Client: The target is an HTH Mu-type domain-containing protein from Gammaproteobacteria: MKIRKEWFLAKELIHIPGFPTTSQGVNKRARLENWKKRAVAVPGARGRSFEYHIDNFPSEIQVILNESKILSIEQALTHNEHEWLTLFRALSDNEQTALLHTLRRKGIDWLLDTAK

The starting design is a 72-residue minibinder: SFRFTFEEADNPRERLLAQARFVLEQPSSARSYRAYARLFEEALRRLPGPPSREMRRLLRQIRRKAREAAAQ

Backbone model:
Amino acid sequence: MKIRKEWFLAKELIHIPGFPTTSQGVNKRARLENWKKRAVAVPGARGRSFEYHIDNFPSEIQVILNESKILSIEQALTHNEHEWLTLFRALSDNEQTALLHTLRRKGIDWLLDTAK
Amino acid sequence: SFRFTFEEADNPRERLLAQARFVLEQPSSARSYRAYARLFEEALRRLPGPPSREMRRLLRQIRRKAREAAAQ
């Protein structure tokens, strides 16, 4: 049994032909055209964000949104990936900075190889 | 109803080229590549004049990816 994703943030739409190329542009278009939407709280965001329902879009776009492998990290995360982010967020600011500096120098592939 | 945003761009043909190149870099399904091709065809119908040679070439590549994905 597969649950299809039906609600999309503006940033998830900006890569699709025919959409505005910025989240602000998508939000403006959605207001002008009165897209079906819901308010959501996004961690770290100031104020509320909107998600837009897939029914606003023609069938070609619906196919792309459900069969594209372009996903936001937050919406594509597995259990293990959520756990990884939880551990990263538990680091101090200095530890996060040091880790990112090392990854930038050695590359993400080095870290992925070590985790095997 | 949904409306495409092609006429809002300062250079809509260059935007379509960039989007087509981006699509070719993404792994996708046969259905998705066919859907992309149809969107680009619709966008080009709404713009004045014929598509550039580069745009036609990119569309052929997207259609080829759809056929290759369908053959798996």

Where do they meet?

Consultant: The binder's N-terminal loop lies along target Gly18 to Pro20 and reaches Trp35. Its second helix covers target Pro17 and the helical face from Glu60 to Glu67, while its first helix ends near target Ile70. All structures and binding effects here are computed, reflecting a prediction model's judgment of the interface rather than measurements.

Client: What happens with Tyr36Phe and Leu39Tyr in the binder's second helix?

Consultant: Tyr36 rests against target Pro17 and Ile64, and Leu39 against target Glu60 and Ile61. Predicted affinity is lower, so the starting design remains the incumbent, our best so far. Phe36 keeps the same partners, while Tyr39 hydrogen-bonds to the target's Gly18 backbone. Binder Phe6, Ala35 and Phe40 lose contacts, suggesting that the larger ring at 39 crowds its neighbours.

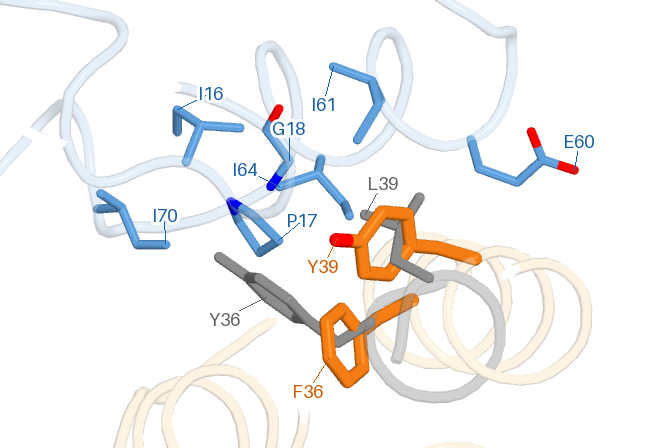
Leu39Tyr and Tyr36Phe near target Pro17, Gly18, Ile61 and Ile64, with old side chains gray, new ones orange and target residues blue. Each close-up shows one of several predicted models, with close polar atoms joined by dashes; only those that persist from model to model count as bonds in the text.

Client: And Tyr36Phe paired with Phe2Pro?

Consultant: Tyr36 sits as before, and Phe2, in the N-terminal loop, nestles among target Phe19, Trp35, Phe57, Pro58 and Ile61. This variant has lower predicted affinity and is dropped. It cannot be placed reliably, so its contacts are unknown, but proline probably cannot cover that aromatic patch.

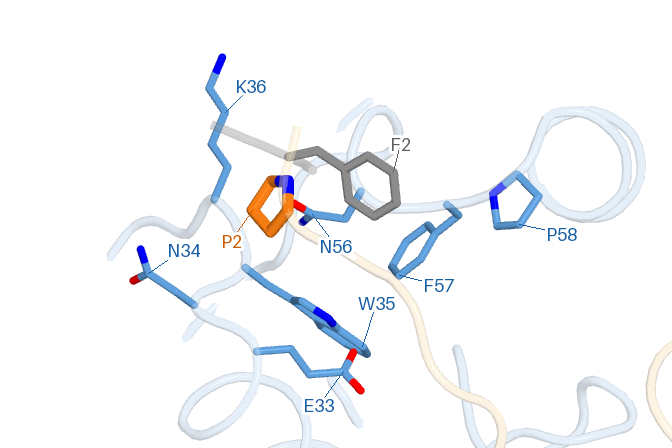
Phe2Pro near target Trp35, Phe57 and Pro58.

Client: What about Glu25Ser with Gln26Glu?

Consultant: Glu25, ending the first helix, has no stable partner, and Gln26, in the following loop, touches target Ile70. Predicted affinity is higher, making this the incumbent. Neither new residue holds a steady contact, so the cause is unclear. Elsewhere, binder Phe4 gains target Pro58, binder Phe22 gains target Leu71, and binder Gln19 bonds to the target's His15 backbone, which suggests an indirect effect.

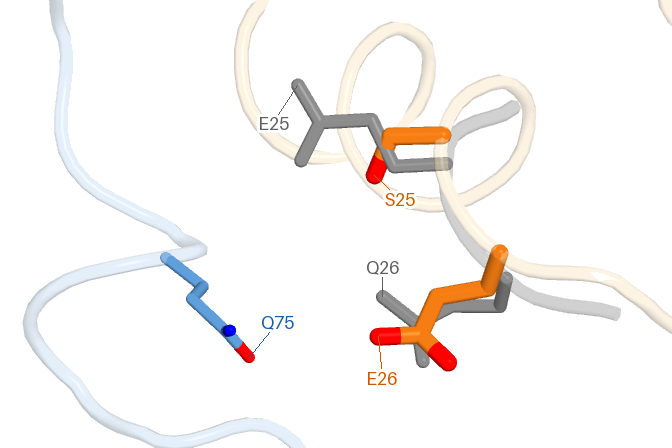
Gln26Glu and Glu25Ser near target Gln75, with the old binder overlaid on the new pose.

Client: How do Ser29Thr and Ala69Leu fare?

Consultant: Loop residue Ser29 hydrogen-bonds to target Glu67, while Ala69, in the third helix, has no lasting contact. The pair gives higher predicted affinity and is carried forward. Thr29 keeps the bond, Leu69 stays unengaged, and binder Arg21 gains bonds to the backbone of target Arg89 and Ala90. Branched threonine may steady the loop, though neither substitution can be credited alone.

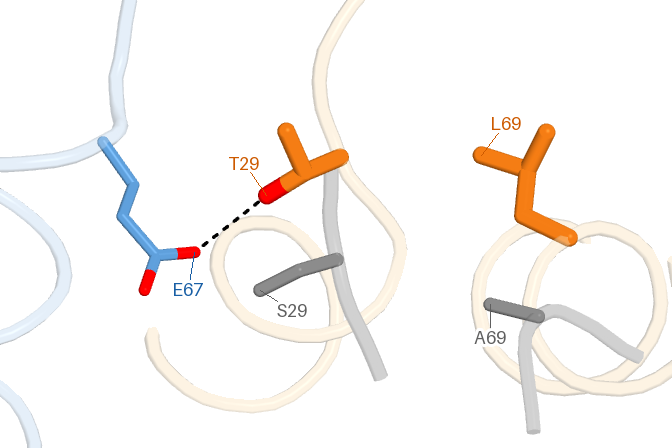
Ser29Thr and Ala69Leu, shown with target Glu67.

Client: What do Arg21Asp and Ser28Val do?

Consultant: Arg21, in the first helix, bonds to the backbone of target Arg89, Ala90 and Leu91. Loop residue Ser28 only grazes target Glu67 to Ile70. Predicted affinity is far lower, and the incumbent stays. Val28 meets target Ser68, but Asp21 disengages, and binder Ala18 and Phe22 lose contacts. Aspartate cannot donate arginine's hydrogen bonds, which may loosen this helix from the target.

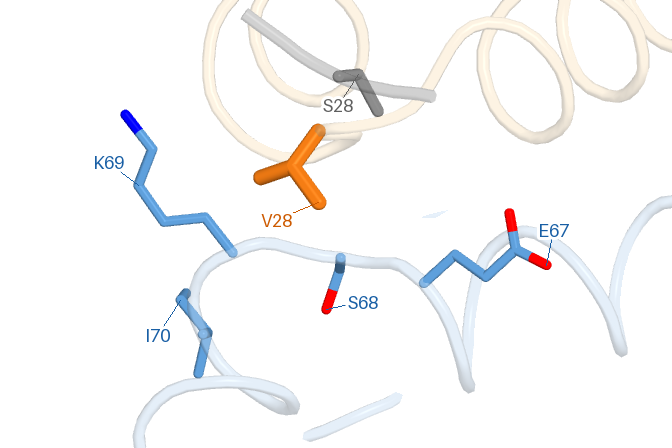
Ser28Val beside target Glu67, Ser68, Lys69 and Ile70.

Client: And Phe6Gln with Arg15Lys?

Consultant: Phe6, in the N-terminal loop, covers target Pro17 and Gly18. Arg15, in the first helix, touches target Thr21 and forms a salt bridge with target Glu83. With lower predicted affinity, the variant is set aside. Gln6 and Lys15 hydrogen-bond to target Gly18 and Thr21 respectively, but the binder shifts and its Thr5 loses its bonds to Gly18. The new bonds apparently do not repay what is lost.

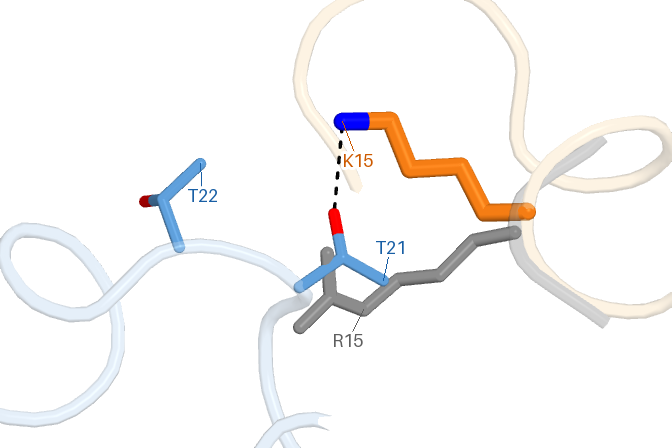
Arg15Lys near target Thr21 and Thr22, with the old binder overlaid on the new pose.

Client: What about Ser32Leu and Leu39Met in the second helix?

Consultant: Ser32 touches target Ser68, and Leu39 now sits among target Pro17, Glu60, Ile61 and Ile64. Predicted affinity comes out lower, so neither is kept. Leu32 adds target Val63, Ile64 and Glu67, but Met39 loses Glu60 and binder Thr29 loses its bond to Glu67. Bulk at 32 may displace the adjoining loop.

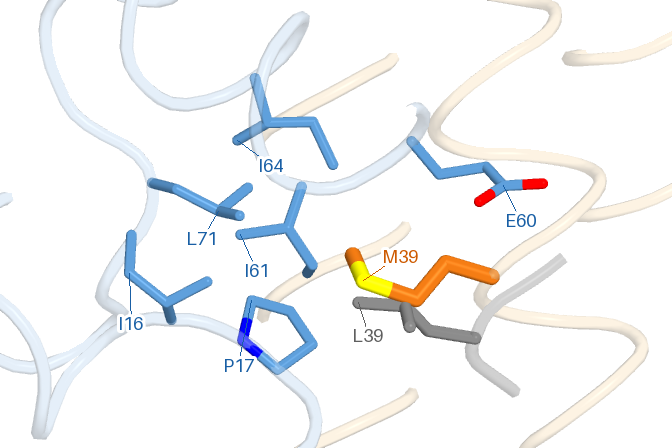
Leu39Met among target Pro17, Glu60, Ile61 and Ile64.

Client: How about Phe22Ile with Ser32Ala?

Consultant: Phe22, in the first helix, lies against target Ile70, Ile73, Glu74 and Arg89, and Ser32 against target Ser68. Predicted affinity is higher, and this becomes the incumbent. Ile22 contacts target Ile70, Thr86 and Arg89, Ala32 meets target Glu67, and binder Ser25 reaches Arg89. Compact nonpolar side chains may seat both helices better, and alanine favors helix formation, but the contributions cannot be separated.

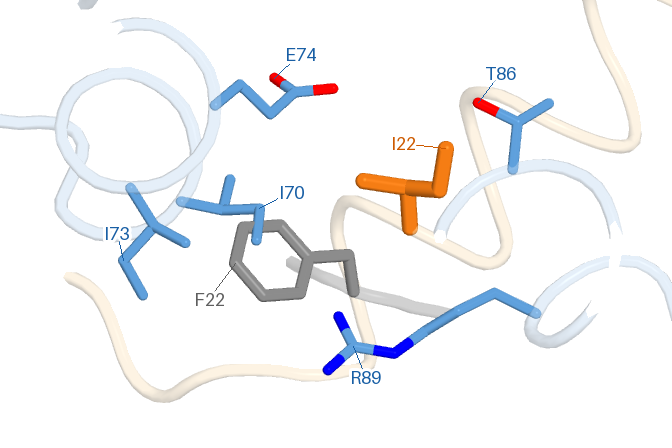
Phe22Ile among target Ile70, Ile73, Glu74, Thr86 and Arg89.

Client: What follows from Phe6Glu and Ala32Glu?

Consultant: Phe6 covers target Pro17 and Gly18, and Ala32 touches target Glu67. The variant is rejected, with much lower predicted affinity. Glu6 has no stable partner, and binder Thr5 loses bonds to the target backbone, although Glu32 bonds to target Ser68. A carboxylate probably suits the proline surface poorly, and Glu32 may also be repelled by Glu67.

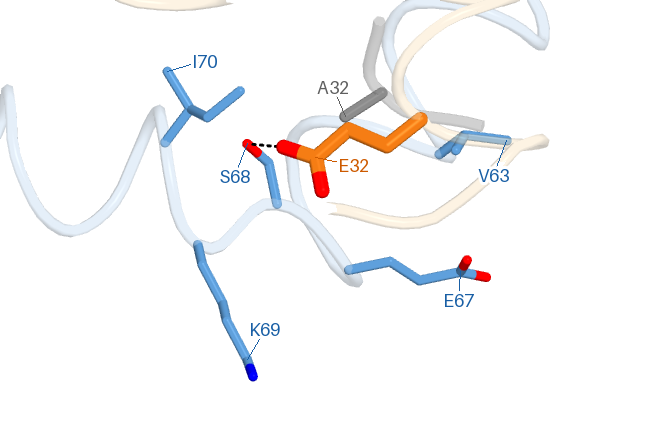
Ala32Glu near target Glu67, Ser68 and Ile70.

Client: And Phe2Leu with Leu39Pro?

Consultant: Phe2 occupies the target's patch of Phe19, Trp35, Phe57 and Pro58, while Leu39 bridges target Pro17 and the helix around Ile61. Predicted affinity is far lower, so both originals stay. No dependable binding arrangement emerges. Proline likely disrupts the second helix, and leucine may underfill the aromatic patch.

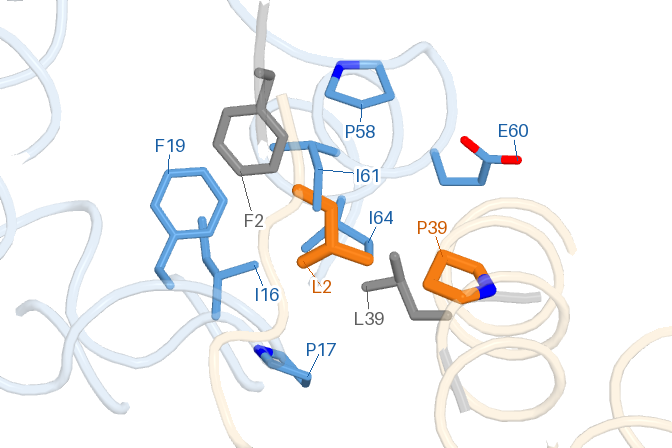
Phe2Leu and Leu39Pro overlaid on the earlier pose, near target Pro17, Phe19, Pro58 and Ile61.

Client: What about Thr29Gly and Ala32Met?

Consultant: Both old residues meet target Glu67, Thr29 through a hydrogen bond. Here predicted affinity is lower, leaving the incumbent in place. Gly29 loses that bond, and Met32 touches target Ser68 instead. Glycine removes the hydroxyl and may slacken the loop, though methionine's size could also contribute.

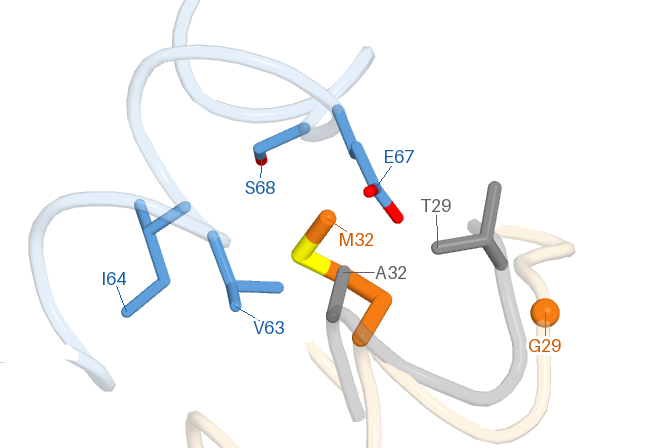
Ala32Met and Thr29Gly near target Glu67 and Ser68.

Client: How does Phe2Gln with Arg31Tyr compare?

Consultant: Phe2 sits in the aromatic patch, and Arg31, in the second helix, touches target Val63 and forms a salt bridge with target Glu67. Much lower predicted affinity rules this variant out. Its placement is too uncertain to assign contacts, but removing both a hydrophobic anchor and a charge pair is a plausible cause.

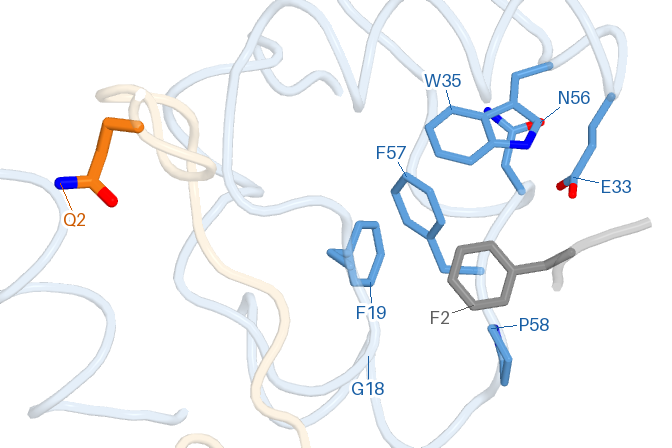
Phe2Gln overlaid on the earlier pose, near target Phe19, Trp35, Phe57 and Pro58.

Client: And Phe6Arg with Tyr36Phe?

Consultant: Phe6 lies over target Pro17 and Gly18. Tyr36 touches target Pro17 and Ile64 and now hydrogen-bonds to target Ser68. Predicted affinity is far lower, and the incumbent holds. Arg6 finds no steady partner, the binder shifts, and its Phe4 loses contacts. Phe36 keeps its packing but lacks the hydroxyl for Ser68, so either substitution could be responsible.

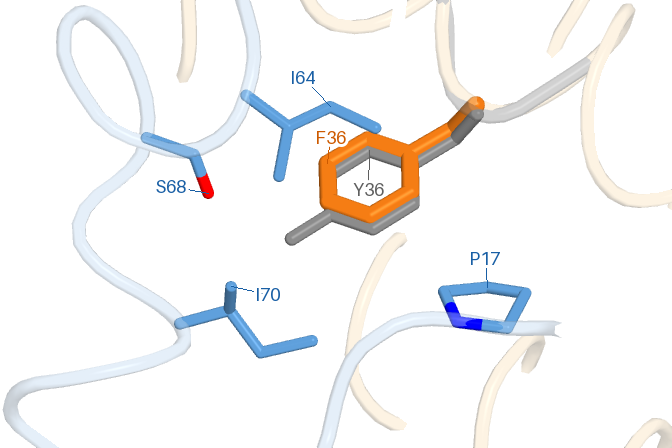
Tyr36Phe near target Pro17, Ile64, Ser68 and Ile70, with the old binder overlaid on the new pose.

Client: What about Phe6Glu with Phe40Ile?

Consultant: Both rings touch target Pro17, Phe40 from the second helix, and Phe6 also covers target Gly18. This pair has far lower predicted affinity and is discarded. Ile40 retains Pro17, but Glu6 disengages, and binder Phe4 and Thr5 lose contacts. Every replacement tried at 6 accompanies losses in this loop, suggesting that the ring supports it.

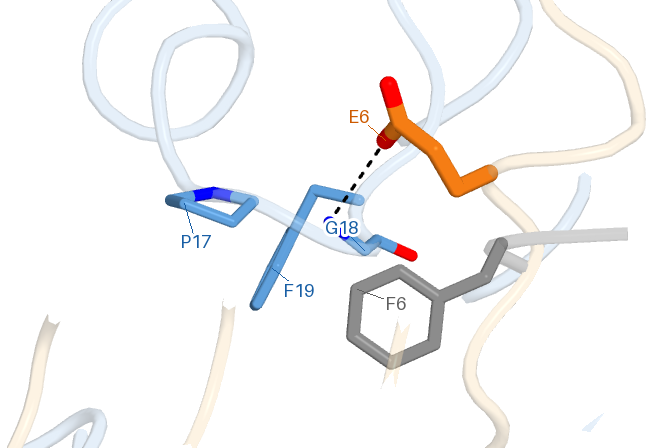
Phe6Glu beside target Pro17, Gly18 and Phe19.

Client: How do Arg21Ile and Ala32Trp fare?

Consultant: Arg21 leans on target Arg89 and Ala90, and Ala32 on target Glu67. Predicted affinity is much lower, so neither is adopted. Trp32 reaches target Ile64, Glu67, Lys69 and Leu71, but Ile21 has no stable contact, and binder Ile22 and Ser25 lose Arg89. Tryptophan's added contacts apparently cannot offset the first helix's weakened hold there.

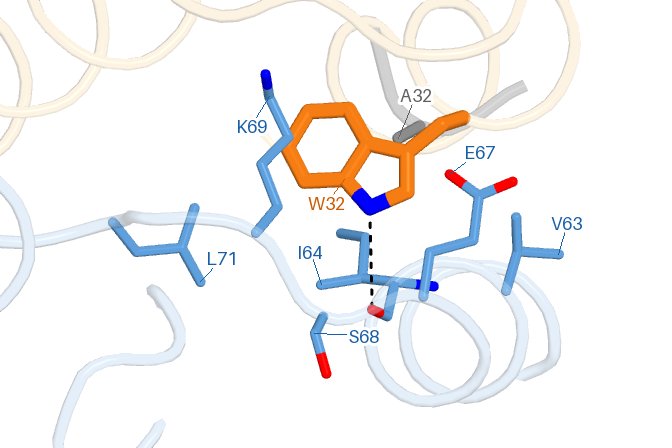
Ala32Trp among target Ile64, Glu67, Lys69 and Leu71.

Client: And Ile22Ser with Ala32Tyr?

Consultant: Ile22 fits against target Ile70, Thr86 and Arg89, with Ala32 beside target Glu67. The incumbent stays, because predicted affinity is far lower. Tyr32 touches target Ile64, Glu67 and Ser68, while Ser22 loses its partners and binder Ser25 loses Arg89. Serine is probably too small and polar for that surface, and tyrosine may crowd its own site.

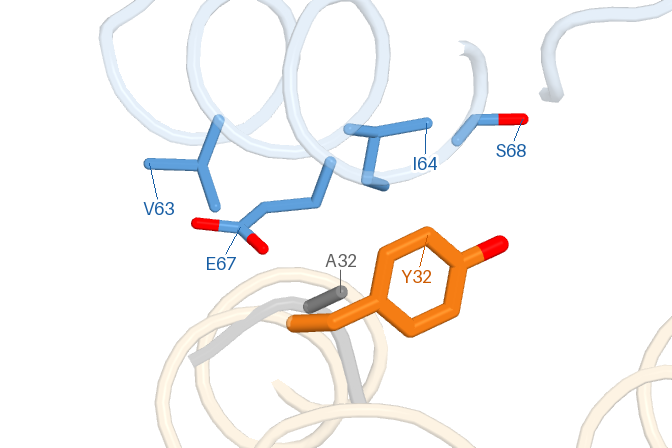
Ala32Tyr near target Val63, Ile64, Glu67 and Ser68.

Client: Which design is best overall?

Consultant: The one carrying Phe22Ile, Glu25Ser, Gln26Glu, Ser29Thr, Ser32Ala and Ala69Leu, with a confidently modelled interface and far higher predicted affinity than the start: SFRFTFEEADNPRERLLAQARIVLSEPSTARAYRAYARLFEEALRRLPGPPSREMRRLLRQIRRKARELAAQ

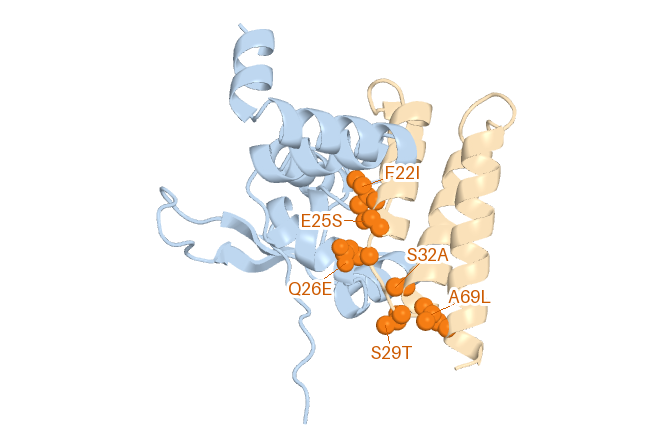
The final complex, with the target pale blue, the binder pale orange and side chains that differ from the start as orange spheres.

Client: What does this target want from a binder?

Consultant: Substitutions come in pairs here, so single-position preferences are inferences. The predictions favor binder Phe2 in the aromatic patch around target Trp35, and binder Phe6 over target Pro17 and Gly18, with binder Thr5 bonding to the adjacent backbone. Binder Tyr36, Leu39 and Phe40 complete the hydrophobic cover around Pro17.

Near target Glu67, they favor a hydroxyl at binder position 29, arginine at 31 and a small alanine at 32. Near target Arg89, they favor arginine at binder position 21 and a compact hydrophobe at 22. In the final model, binder Ser25 adds a hydrogen bond to Arg89, and binder Glu26 a salt bridge.

The predictions argue against giving up Phe2 or Arg21, putting polar or charged residues at 6, replacing Leu39 with tyrosine, methionine or proline, and placing large side chains at 32, even when they add contacts.